# A nanobody against a STAS/SEC14 domain-containing protein

The target was a STAS/SEC14 domain-containing protein from Gammaproteobacteria.

Target sequence: MNQFLAHGQFYIRTEGQCLYTQMLGVWNKEGTERYSQAVKNQAQRMLSSPWARIVDLAEFEGGGSEVTAELTRLQRWAKDNSCIYVVFILPKSLVEYMLQSAHDVYQPFEIVQSKQEAEILAQQQLQQYTVI

Starting nanobody, numbered sequentially along the chain: EVQLVESGGGLVQAGGSLRLSCAASGFTVSRNPMYWYRQAPGKEREWVAAIMTLGRTYYADSVKGRFTISRDNSKNTVYLQMNSLKPEDTAVYYCNVWIVAGGGNIDNYWGQGTQVTVSS

This is the structural model for those sequences.
């Protein structure tokens, strides 16, 4: 595989203080760096207040250790920049991996299997934090 | 202040059962995912089970079918029912939560642990 070509399809959208991302297919380092920068760019309008992420991995097919390392750096960046909560949408095959690696998430997180559940939880956390 | 207190560990023969409790204070267990981890002597801490906010449960492959995580929201307590125990389940068991505390701090909390020893 040509290491200069970015691989990894993603979609990003925002609603209020919630940033939804979907990652699809097989990823390489370059695709992951492009994704990380896009997440940071989209989050810029949220950084002055608490915000939450939904990370939809239902169609994610993996990558190598460099992909994992970059995603871990992105999670640390989010924590350092006012992200208070992450909801992962995971296929069952990835759940144990994520939970074995939970200390690398760096912030409160939840695992769900639908977008509807993810949206409910993200809003609940944002409401609790902003009320206090 | 957030506190987690595990109890219910002990010595049990292989094939036996134990029920661990994690009594929580300073936050609501029903509003936060809760986790059990364990650490055997000389080994790294490993994840065992999780219960998510909406009640969905997950287990490590090594305990699947033998352990059950649950919670009692009226007692603000999480449980780990451990059946068909094996010597390799011998470990200190910890409950764990991540909390957004007052002032916006994000903190990871662990209990003191409870020892489970499974004799052959």

All structures and outcomes here are computed predictions, and none has been checked by experiment.

## CDR3 and CDR2 position 53

The first mutant, I106L in CDR3, scored above the starting design and became the reference, the best design so far, on which the next change was made. The isoleucine had rested against target K79, I84, Q107 and P108, whereas leucine found no lasting partner. Binder Y35 also lost its hydrogen bond to the target's F109 backbone, and binder T53 its contact with target L121. These losses do not explain the gain.

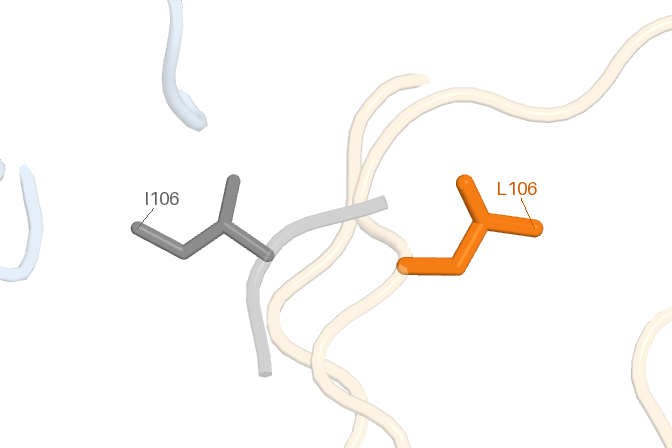
I106L with the old binder overlaid on the new pose, the old side chain gray and the new orange; target residues, blue in close-ups, are too distant to appear. In every panel, a dashed line is a polar contact in that particular model; the text follows the consensus of the predictions, so the two can differ.

T53Y, in CDR2, scored far below the reference. The threonine had hydrogen-bonded to target E110 through both backbone and side chain. With tyrosine, the nanobody could not be placed reliably, perhaps because a large ring cannot offer its hydroxyl at threonine's short reach.

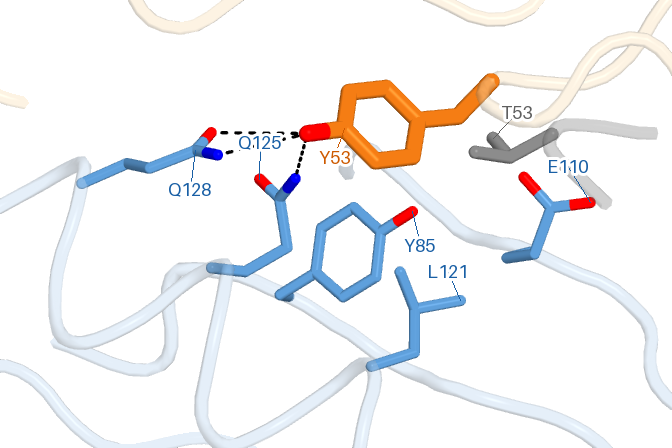
T53Y with target Y85, E110, L121, Q125 and Q128.

A101G, in CDR3, scored above the reference and was carried forward. Alanine had made no consistent contact, and glycine only grazed target Y129, but neighboring binder V100 gained packing against target I84. Glycine's flexibility may have helped the loop settle.

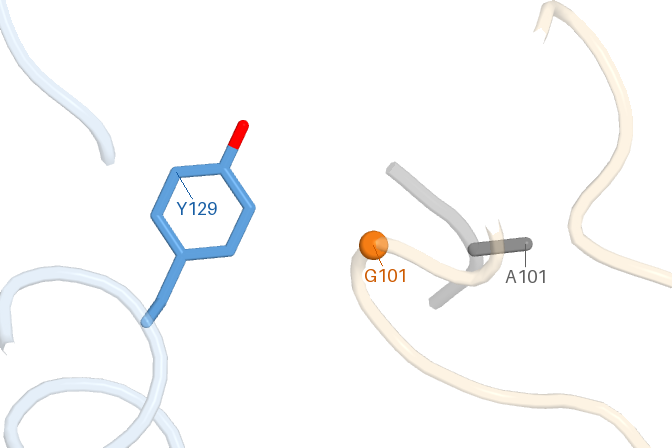
A101G beside target Y129.

With D107G, also in CDR3, the mutant scored below the reference. The aspartate had formed a salt bridge with target K79 and lain against target P108. Glycine kept neither contact, and binder V100 slipped off target I84, suggesting that the aspartate helped anchor the loop.

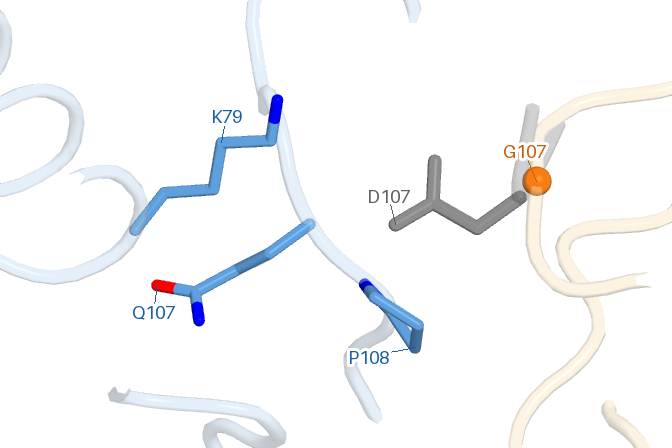
D107G with target K79, Q107 and P108.

## The surface around target L99 and E110

Y35F, in CDR1, scored far above the reference and replaced it. Both rings packed against target L99 and F109. The tyrosine's hydrogen bond had already disappeared with I106L, so removing its hydroxyl may have spared an unpaired polar group in a hydrophobic patch. Target E96 also gained packing from binder Y58, a backbone hydrogen bond from binder Y59 and a salt bridge from binder K64, while binder Y37 lost its hydrogen bond to the target's L99 backbone.

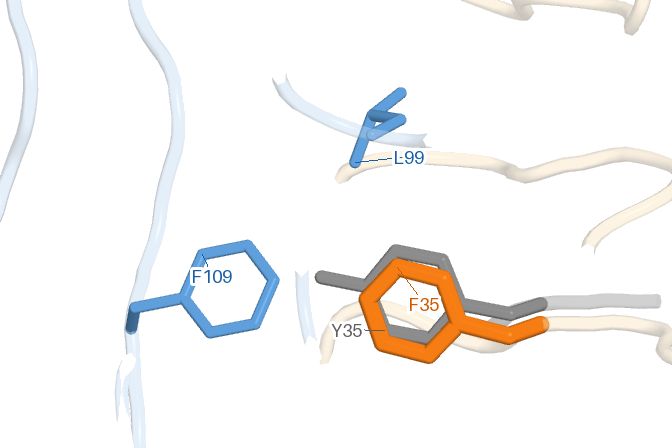
Y35F with target L99 and F109.

The T53M mutant scored below this new reference. Methionine preserved the backbone hydrogen bond to target E110 and reached target L121, but could not supply threonine's side-chain bond. Binder R56 gained a hydrogen bond to target Q113, and binder V100 left target Q125. Together with T53Y, this pointed to a preference for a small hydrogen-bonding side chain.

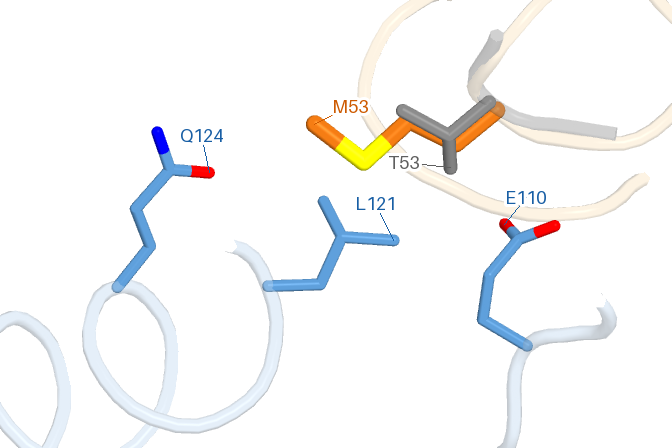
T53M with target E110, L121 and Q124.

Y59F, in CDR2, scored about level with the reference, which stayed in place. Either residue hydrogen-bonded to target E96 through its backbone, so the hydroxyl appeared dispensable.

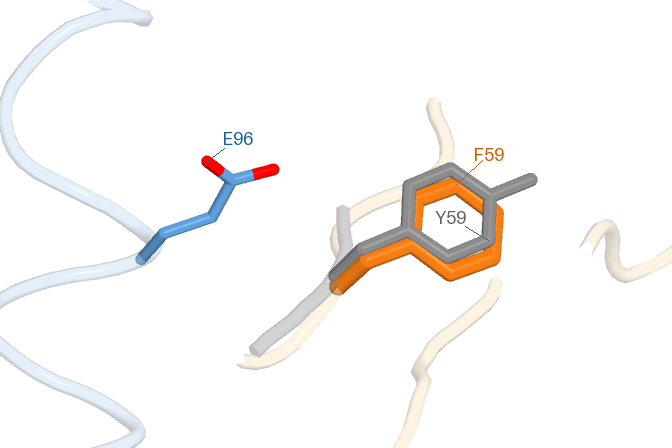
Y59F beside target E96.

For M52P, in CDR2, the mutant scored far below the reference. Methionine had lain across target E110 and I111, and with proline no dependable pose emerged. Proline lacks methionine's reach and constrains the backbone, either of which could have disrupted this contact.

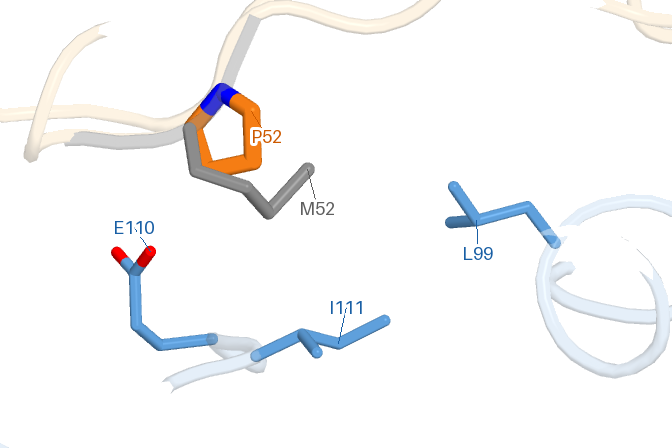
The M52P variant overlaid on the earlier design's pose, with target L99, E110 and I111.

## CDR3 near target Y129 and K79

G101S scored much the same as the reference and was not adopted. Like glycine, serine merely brushed target Y129, while binder W98 added a contact with target V105. Since serine was tolerated, glycine's flexibility alone cannot account for its advantage over alanine; this position may simply prefer not to carry a nonpolar side chain.

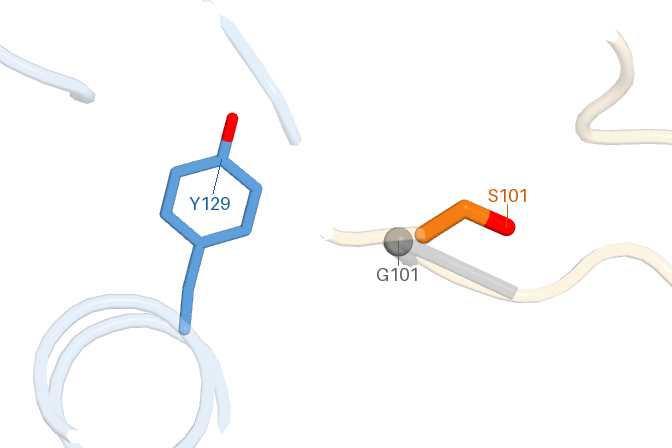
G101S beside target Y129.

D107I scored far below the reference. Isoleucine removed the charge that had paired with target K79, and the predicted binding arrangement became uncertain. Glycine had lacked that charge too, so the larger drop may reflect an added cost of fitting a branched hydrophobic side chain here.

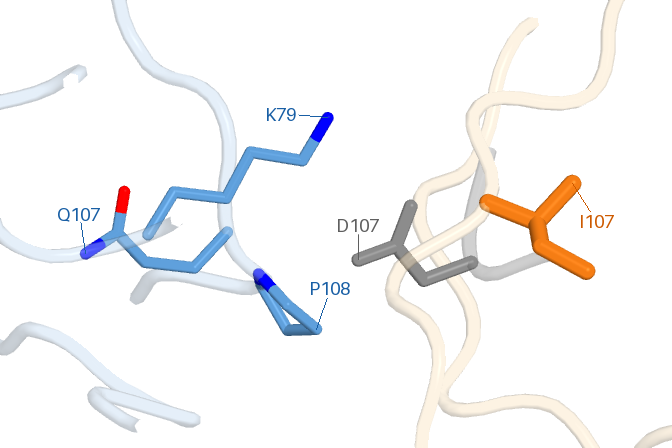
D107I with target K79, Q107 and P108.

## CDR2 near target V95, Q113 and E117

Y58V, in CDR2, scored far below the reference. Tyrosine had covered target V95, E96 and L99 and hydrogen-bonded to target Q113, while valine reached only V95. Binder Y59 and K64 lost their bonds to target E96. New hydrogen bonds, from binder Y37, W47 and D61 to target L99, Q100 and E96 respectively, apparently could not make up for the missing ring.

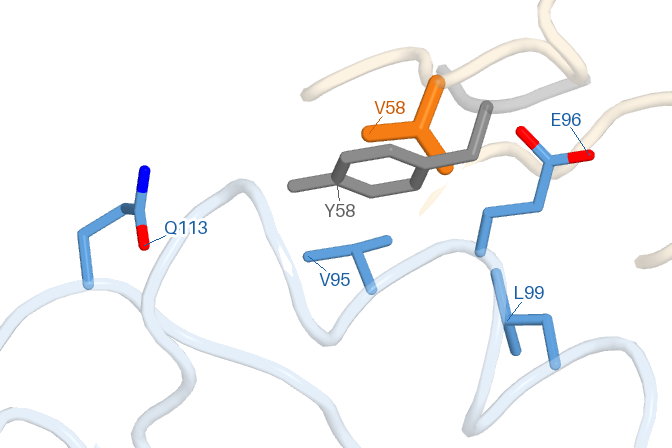
Y58V with target V95, E96, L99 and Q113.

R56T, nearby, scored on a par with the reference, which was retained. Arginine had leaned on target Q113 and formed a salt bridge with target E117, and threonine did neither. Binder Y58, Y59 and K64 let go of target E96, while binder D61, W47 and W98 gained contacts with target E96, Q100 and V105 respectively. Either the salt bridge contributed little or these shifts offset its loss.

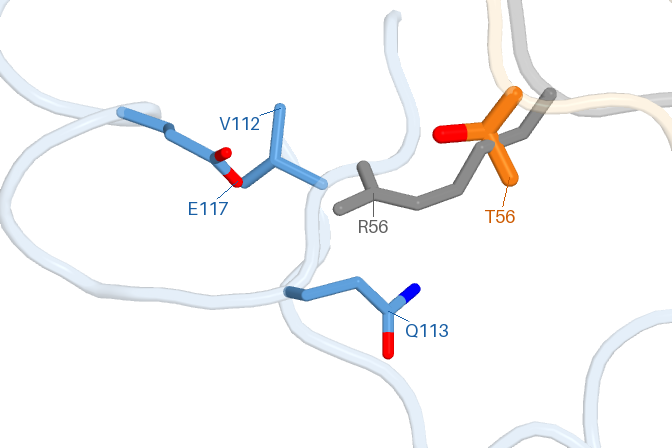
R56T with target V112, Q113 and E117.

## Positions facing target K79, E96 and E110

The D107W mutant scored below the reference. Tryptophan stayed against target P108 and added target I84, but gave up the salt bridge to target K79; binder Y59 also lost its bond to target E96. Small, branched and aromatic replacements had all fallen short, suggesting that the negative charge mattered more than extra packing.

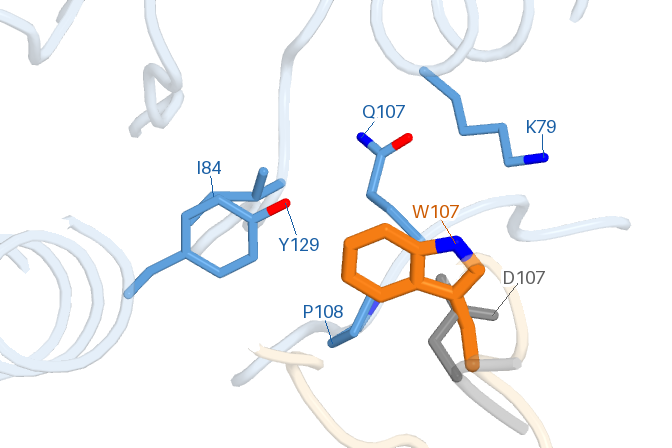
D107W with target K79, I84, Q107, P108 and Y129.

M52R scored far below the reference. Methionine's packing on target E110 and I111 gave way to a complex with no well-defined pose, although arginine might seem a natural partner for glutamate. Read alongside M52P, this suggested a site suited to a flexible, uncharged side chain.

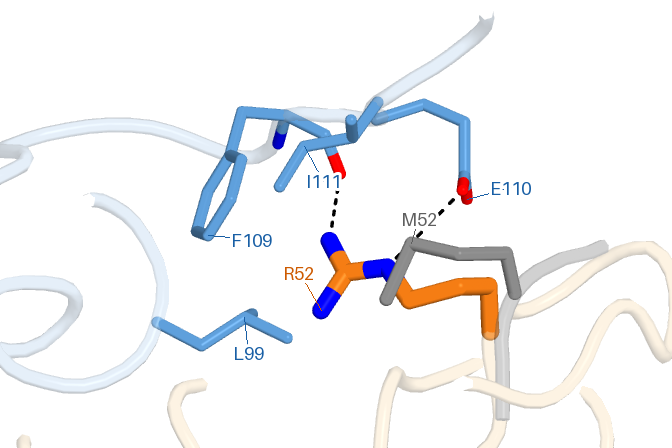
M52R with target L99, F109, E110 and I111.

Y59R scored roughly even with the reference and was set aside. The backbone hydrogen bond to target E96 faded to a glancing contact, and binder Y58 and K64 also lost touch with that glutamate. Binder D61 bonded to it and packed against it instead, and binder W47 bonded to target Q100. As with R56T, the contacts around target E96 seemed able to rearrange at little cost.

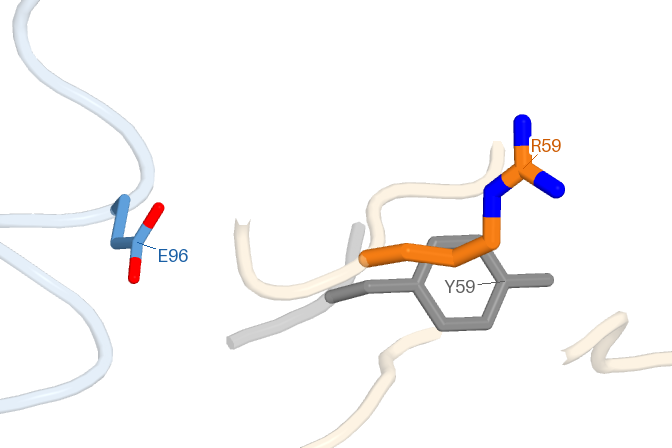
Y59R beside target E96.

P33T, in CDR1, scored far below the reference. Threonine exchanged proline's packing on target E110 for a hydrogen bond. Binder M52 gained contact with target L99 and binder R56 bonded to target Q113, but binder Y58 and Y59 lost target E96, and binder D107 left target P108. Such scattered shifts suggest that proline's rigidity had helped position the binding surface.

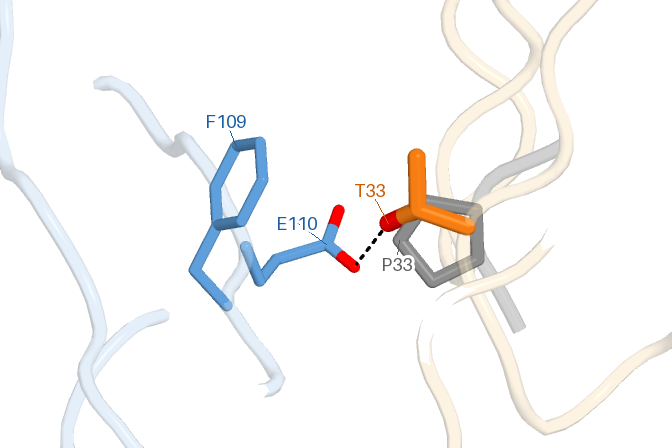
P33T with target F109 and E110.

## The interface as a whole

The best design combined I106L, A101G and Y35F. It scored far above the starting nanobody, with a confidently predicted interface.

Final sequence: EVQLVESGGGLVQAGGSLRLSCAASGFTVSRNPMFWYRQAPGKEREWVAAIMTLGRTYYADSVKGRFTISRDNSKNTVYLQMNSLKPEDTAVYYCNVWIVGGGGNLDNYWGQGTQVTVSS

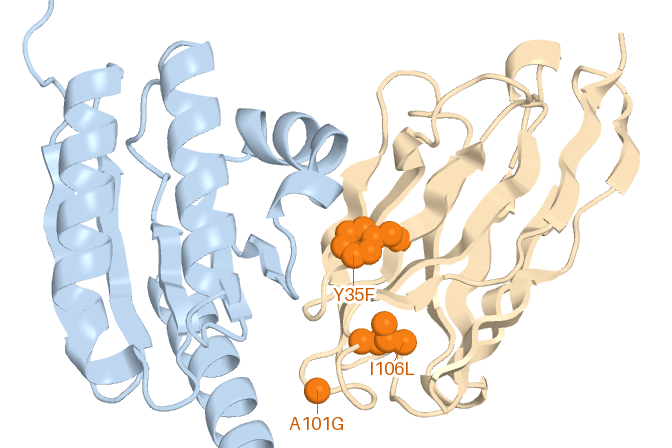
The final complex, with the target pale blue, the binder pale orange and side chains that differ from the start as orange spheres.

The predictions favored aromatic coverage of the target's hydrophobic patch: binder F35, without a hydroxyl, on target L99 and F109, and binder Y58 across target V95, E96 and L99. Around target E110, they favored a rigid proline at binder position 33, a flexible nonpolar methionine at 52 and a small hydrogen-bonding threonine at 53. In CDR3, they favored an acidic side chain at 107 facing target K79, leucine over isoleucine at 106, and glycine or serine over alanine at 101.

Binder W47, L54, W98 and V100 supplied further packing but were never varied, so their best side chains remain unknown. Binder positions 56 and 59 tolerated the changes tried. The predictions argued against shrinking binder Y58, enlarging T53, putting proline or a positive charge at 52, trading P33 for a hydrogen bond, or removing the charge of D107.